Biochemist: The target is a cupin type-2 domain-containing protein from Pseudomonadota.

Target sequence: MQIRRVVTGHDGQGKSVFISDASAPRAKDFSDIPGYGFSQVWCSEAALDGDQSTQGGSLLPGVGGSSLLMVSFPPDSVMAAPLDPQRAFAEMVEALPGLIECFEPEAPGMHRTPTLDYVVIIEGELWLELDDGEERLLRSGEVVIQNGTRHAWRNKSDQVAKAVFFMQGMAR

Starting minibinder: NEEKKKKKKKFLKKIKKKLIKSLKKLIKKLKKDDGDNDEEIKIIKELIKQLKNAEDDEEELISLFSLVQQFFWFASFKFRKKK

A model of the two together, with the target as the first chain:
């Protein structure tokens, strides 16, 4: 998933400047799951002094840190039928460190992270599934506050959906 | 790279244990179901045996995990159809 990222900062005189205007460097499009992809646009531990996404670490923030993810979700039928399941699983293990550990292999898509997430649907529609099959439909421009709850994102449409996730590490 | 390889091995071992536990729970659920699930239970028992006998071979573990995950996708559709 290719995301133009514009970064501002200060020069040696304290004037505001553009530091970079390029594609976010940590991005993935899953070869065996067409339309599935992400970009970790920014990651910081507790400071405003730099992006840590290029360190290749966990997609989840530590306590007091933050992670900005943009994710594309193909239809559920595509997610459930990868072109090569063995390669798709290997891609996820390599590309989703920290996050993949939180997924329930016995309940596909269900996961829980120790984070407070602000989520905005930016394209298409997604169902948010909680415990006991409880679901809510969200469309472009609508917002979710995820308080560390067990959940899954379901794309019951026939189009790719996209969302942005502002994830904050929880102190608990 | 040796540190990354060790972390990946530890992660795959955790997934193996979690999948064995979940497959055992699924057998119990299938035995309580009023349908004839004997063939499904046979397949699940064989998957548990293969997972238990798998060594730390990454390719073998990934292959088994992908097969079990596809099985849970299929099973989730089967058990939710009747609502």
């Amino acid at each position: 998933m290719q995301i133009r990222r514009v970064v501002t900062g200060h020069d040696g005189q304290g004037k505001s400047v553009f530091i970079s205007d390029a594609s976010a460097p940590r991005a993935k499009d899953f070869s065996d799951i067409p339309g599935y992809g992400f970009s970790q646009v920014w990651c910081s531990e507790a400071a405003l002094d730099g992006d840590q996404s290029t360190q290749g670490g966990s997609l989840l923030p530590g306590v007091g840190g933050s992670s900005l993810l943009m994710v594309s979700f193909p239809p559920d039928s595509v997610m459930a039928a990868p072109l090569d399941p063995q390669r798709a699983f290997a891609e996820m293990v390599e590309a989703l460190p920290g996050l993949i550990e939180c997924f329930e292999p016995e309940a596909p898509g269900m996961h829980r992270t120790p984070t407070l997430d602000y989520v905005v649907i930016i394209e298409g529609e997604l169902w948010l599934e909680l415990d006991d099959g409880e679901e809510r439909l969200l469309r472009s421009g609508e917002v979710v506050i995820q308080n560390g709850t067990r959940h899954a994102w379901r794309n019951k449409s026939d189009q790719v959906a996209k969302a942005v996730f502002f994830m904050q590490g929880m102190a608990r | 790279n040796e540190e990354k390889k060790k972390k990946k091995k530890k992660f795959l071992k955790k997934i193996k244990k979690k999948l064995i536990k979940s497959l055992k729970k699924l057998i119990k659920k299938l035995k309580k179901d009023d349908g004839d699930n004997d063939e499904e239970i046979k397949i699940i028992k064989e998957l548990i045996k293969q997972l238990k006998n798998a060594e730390d071979d990454e390719e073998e573990l990934i292959s088994l995990f992908s097969l079990v995950q596809q099985f849970f996708w299929f099973a989730s559709f089967k058990f939710r159809k009747k609502k």

Structural biologist: All the structures and changes in binding discussed here come from computation, not measurement.

Biochemist: The first round mutates the binder with I15->T/F65->A/Q69->N/F72->I. What do those residues touch?

Structural biologist: F65 rests against target F89, and F72 against E106 and P108. I15 and Q69 graze F89, with Q69 also near P108. The variant scores below the start, which remains the running best. It has no reliably predicted placement, so its contacts are unknown. Shrinking several side chains together may remove too much nonpolar surface.

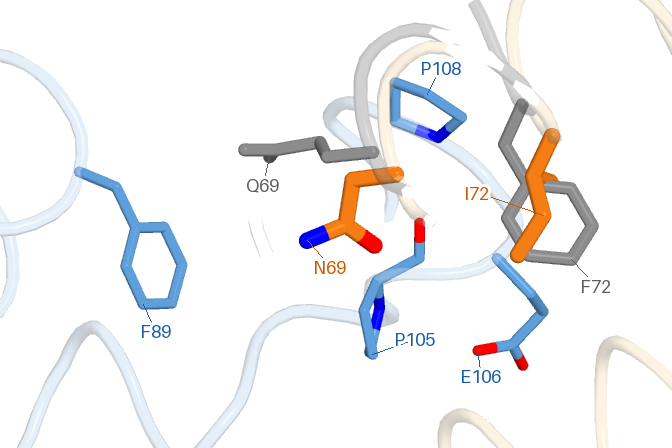
F72->I/Q69->N overlaid on the earlier pose near target F89, P105, E106 and P108, with old side chains gray, new ones orange and target residues blue. Each close-up shows one of several predicted models, with close polar atoms joined by dashes; a bond that most other predictions lack is treated as absent in the text.

Biochemist: What about K7->W/F65->L?

Structural biologist: K7, in the binder's first helix, has no consistent contact, while F65, in its third, meets target F89. The pair is expected to enhance affinity and becomes the running best. W7 covers target V93, P97, I100 and E101 and hydrogen-bonds to E101, while L65 still reaches F89. A broad ring on that largely nonpolar patch is a plausible cause, though the two mutations aren't separated.

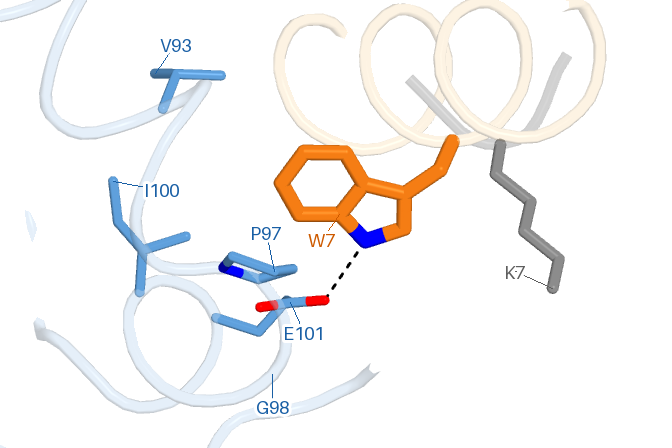
K7->W beside target V93, P97, I100 and E101.

Biochemist: And S66->A?

Structural biologist: In the running best, S66 lies against target F89. Alanine outperforms it in silico and is kept. A66 touches both P85 and F89, where a methyl group probably fits better than a hydroxyl that needs a partner. Alanine also favors helices.

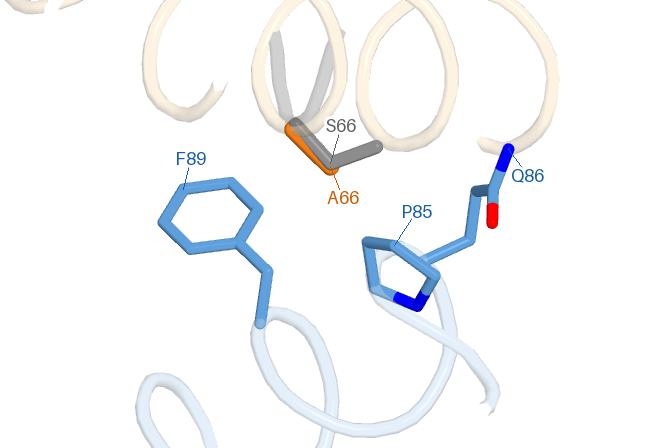
S66->A near target P85, Q86 and F89.

Biochemist: How does L65->M/Q70->K fare?

Structural biologist: L65 contacts target F89, and Q70 contacts P85. This is expected to hurt, so it is dropped. M65 holds on to F89, but K70 leaves P85, and binder L12 and A66 lose F89. Two flexible side chains may fit this helix of the target less snugly.

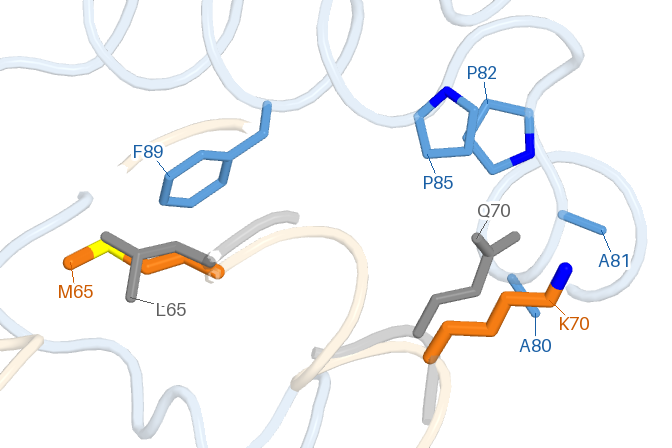
Q70->K/L65->M near target P85 and F89.

Biochemist: What does I44->A do?

Structural biologist: I44 sits in the binder's second helix, with no lasting target contact. The variant scores about level with the running best and isn't adopted. A44 makes no contact either, which likely explains the indifference.

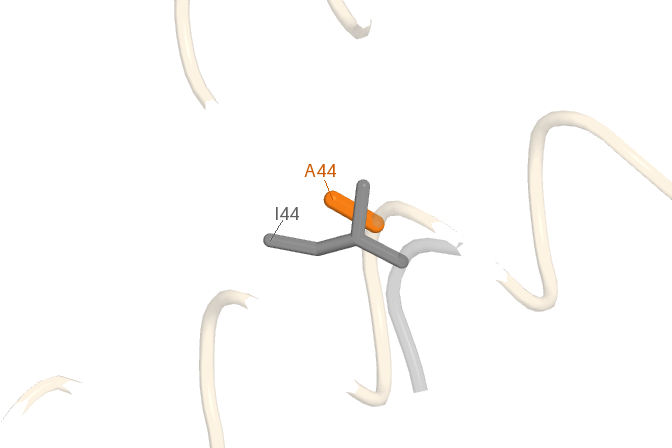
I44->A, with no target residue close enough to draw.

Biochemist: Next is W7->E/K8->N/L19->A/L67->M.

Structural biologist: W7 covers the patch around target I100, K8 touches V93 and forms a salt bridge with E94, and L19 meets P105 and E106. L67 has no regular partner. The set is expected to reduce affinity and is discarded. E7 abandons the patch, N8 keeps V93 without the salt bridge, A19 only brushes P105, and M67 stays uninvolved. Losing the ring and shifting toward negative charge beside target glutamates could both contribute.

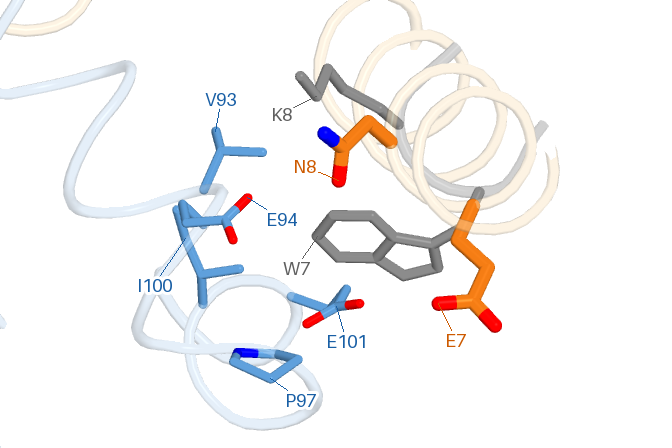
W7->E/K8->N near target V93, E94, I100 and E101.

Biochemist: And K4->D/Q69->Y/F72->K/R80->H?

Structural biologist: Binder K4 and R80 form salt bridges with target E94 and E129, respectively. Q69 touches P105, and F72 touches E106 and P108. The variant underperforms in silico and is set aside. Y69 adds P108 and K72 retains the old partners, but D4 loses contact and H80 offers E129 only a hydrogen bond. The two missing salt bridges may outweigh any gain.

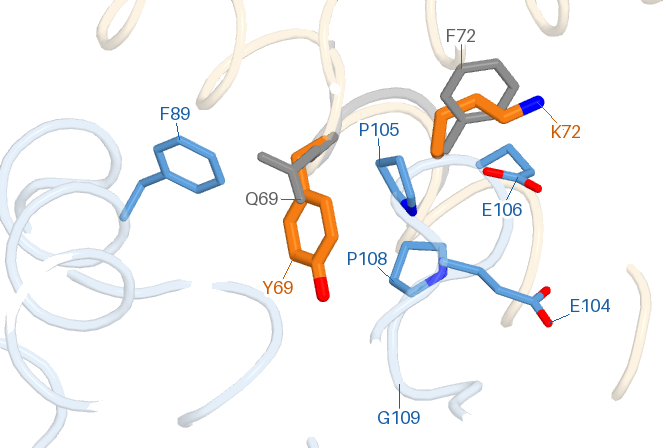
Q69->Y/F72->K near target P105, E106 and P108.

Biochemist: What happens with F11->I/R80->K?

Structural biologist: F11 lies against target V93, I100 and E101, and binder R80 pairs with E129. This scores below the running best, which stands. I11 shifts to P97 and E101, binder W7 loses V93, I100 and its hydrogen bond, and K80 finds no stable partner. Perhaps F11 helps seat W7, and lysine lacks arginine's reach.

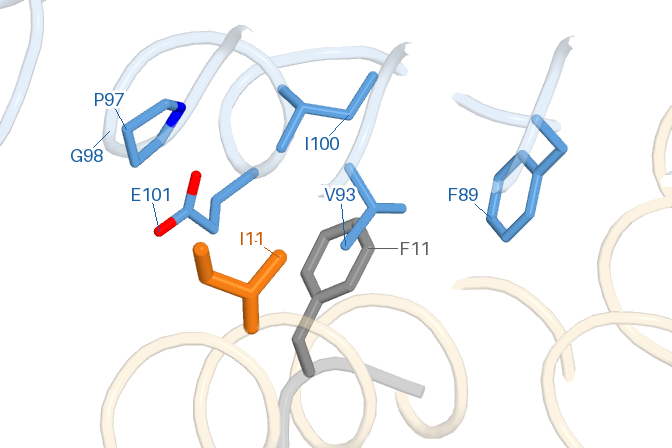
F11->I near target V93, P97, I100 and E101.

Biochemist: Then comes E55->D/W73->T/S76->R/K81->A.

Structural biologist: Of these, only W73 has steady contacts, with target A80 and P108. The combination is expected to help and is carried forward whole. T73 just skims those residues, D55 and A81 stay out of contact, and R76 approaches the target's similarly charged R154. These contacts don't explain the gain.

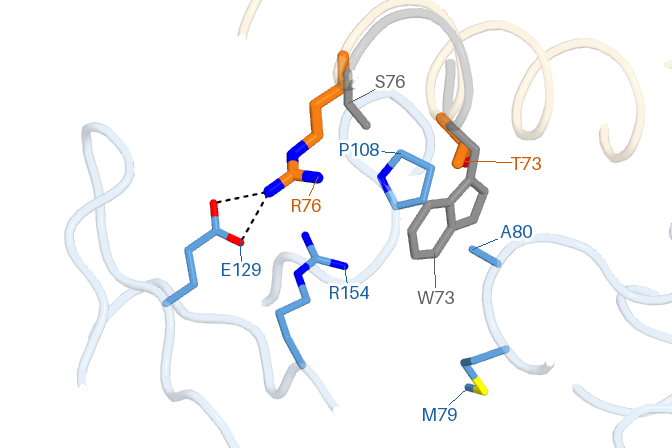
W73->T/S76->R near target A80, P108, E129 and R154.

Biochemist: How about K8->R/S22->V?

Structural biologist: K8 contacts target V93 and E94, and S22 sits against E106. The pair scores far below the running best and is rejected. Yet R8 and V22 preserve those contacts, salt bridge included, and binder K18 gains a salt bridge to E106. The cause isn't apparent.

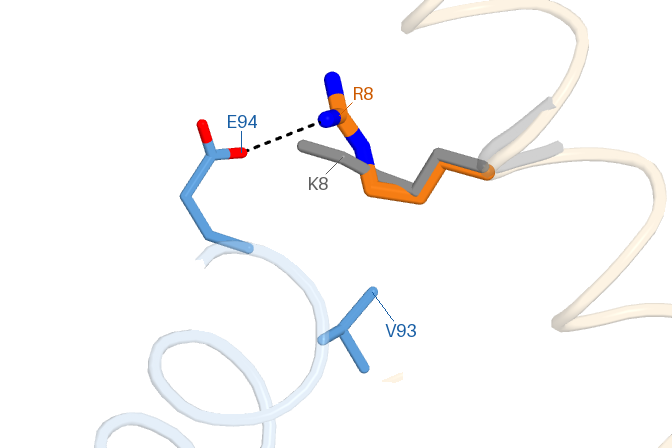
K8->R beside target V93 and E94.

Biochemist: And S22->V alone?

Structural biologist: Again the serine starts against target E106. Valine is expected to hurt, though less than the pair did, and isn't kept. V22 stays on E106, while binder A66 trades P85 for Q86. A slight repositioning of the binder might be responsible. The comparison also suggests that R8 added to the previous loss.

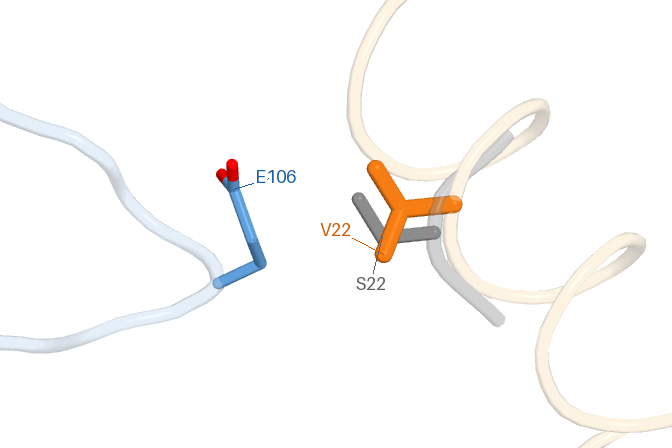
S22->V beside target E106.

Biochemist: What of K8->N/K18->R/F72->Q/R76->Y?

Structural biologist: K8 meets target V93 and E94, K18 meets P105, F72 meets E106, and R76 is near R154. The variant underperforms by a wide margin in silico and is dropped. R18 gains a salt bridge to E106, and Y76 touches A107 and P108 and hydrogen-bonds to E129. However, N8 and Q72 make only glancing contact, so the new interactions probably can't replace the lysine's charge and the phenylalanine's ring.

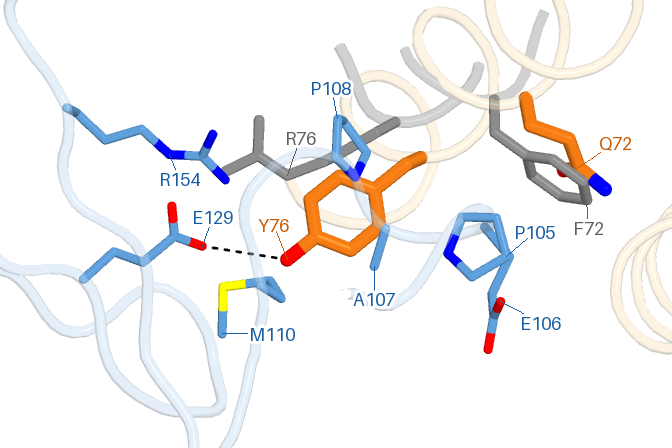
R76->Y/F72->Q near target P105, E106, P108 and E129.

Biochemist: And L19->Q/T73->A?

Structural biologist: L19 rests against target P105 and E106, while T73 lightly touches A80 and P108. This is expected to reduce affinity sharply, so the running best holds. Q19 keeps only P105, and A73 grazes P108. Binder L12, I15 and A66 lose F89, P105 and P85, respectively, suggesting a wider loosening that can't be assigned to either mutation.

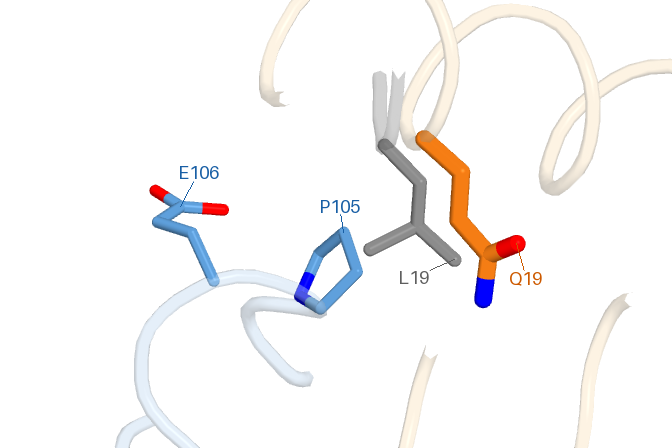
L19->Q beside target P105 and E106.

Biochemist: How does K8->R/F77->I compare?

Structural biologist: K8 has its usual target partners, V93 and E94, and F77 has no steady one. The variant scores below the running best and is discarded. R8 keeps both partners, I77 gains none, and binder Q69 loses P105. Arginine's bulkier tip may suit position 8 less well, though the contacts don't show why.

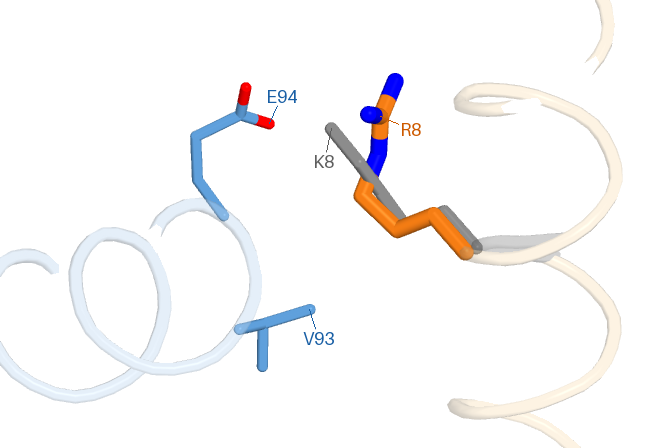
K8->R near target V93 and E94.

Biochemist: What about L19->S/S22->V?

Structural biologist: Both residues touch target E106, and L19 also touches P105. Together the mutations are expected to enhance affinity, giving a new running best. S19 hardly reaches P105, V22 stays against E106, and binder F72 picks up P105 and P108. Since V22 alone was unfavorable, a smaller residue one helical turn away may make room for it. S19 is never tried alone.

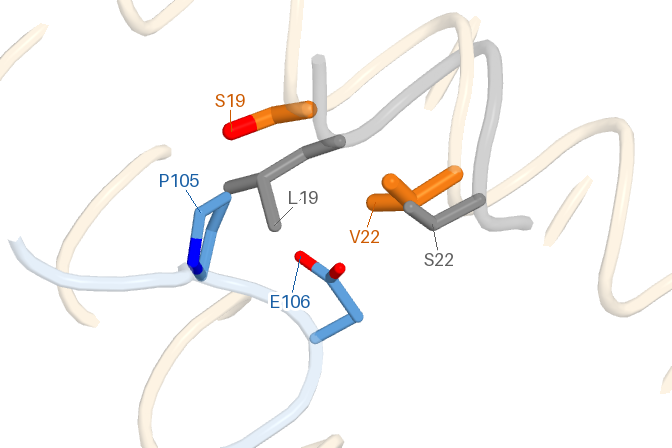
L19->S/S22->V beside target P105 and E106.

Biochemist: And S63->A/F77->I?

Structural biologist: S63 touches target Q86, and F77 has no persistent contact. Predicted affinity is essentially unchanged, so neither is adopted. A63 still meets Q86 and I77 stays uninvolved, suggesting that the hydroxyl and ring matter little here.

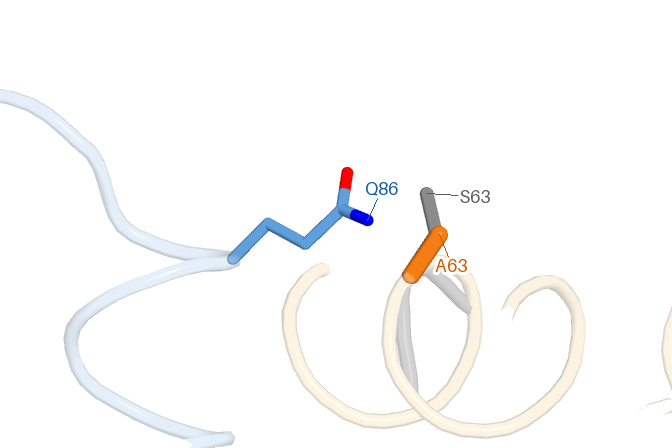
S63->A beside target Q86.

Biochemist: Which design comes out best overall?

Structural biologist: The one carrying K7->W/S19/V22-era changes together: in full, K7->W/L19->S/S22->V/E55->D/F65->L/S66->A/W73->T/S76->R/K81->A. It scores far above the start, with a confidently predicted interface.

Final sequence: NEEKKKWKKKFLKKIKKKSIKVLKKLIKKLKKDDGDNDEEIKIIKELIKQLKNADDDEEELISLLALVQQFFTFARFKFRAKK

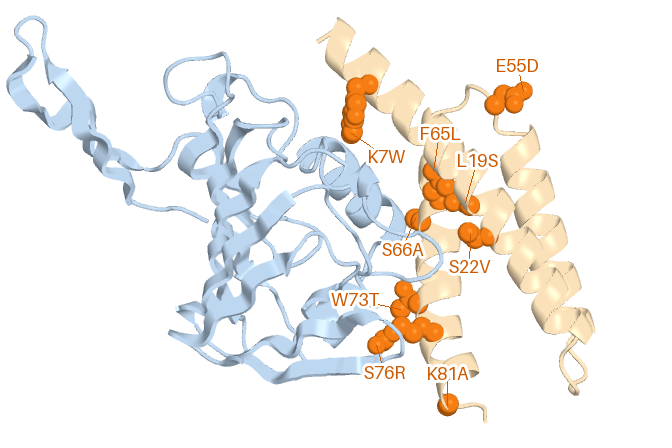
The final complex, with the target pale blue, the binder pale orange and side chains that differ from the start as orange spheres.

Biochemist: So what does this target want from a binder?

Structural biologist: The predictions favor aromatic rings at binder positions 7 and 11, over target V93, I100 and E101, and at 72, against the P105 to P108 loop. Target F89 suits leucine at 65 and alanine at 66, with binder Q70 beside P85. Positive charges meet the target's glutamates: K4 and K8 pair with E94, and in the final model R76 and R80 pair with E129. Valine at 22 is favored alongside serine at 19, but not leucine.

The predictions argue against stripping away those rings or salt bridges, and against treating lysine and arginine as interchangeable. Most of this evidence comes from grouped mutations, so the individual preferences remain inferences.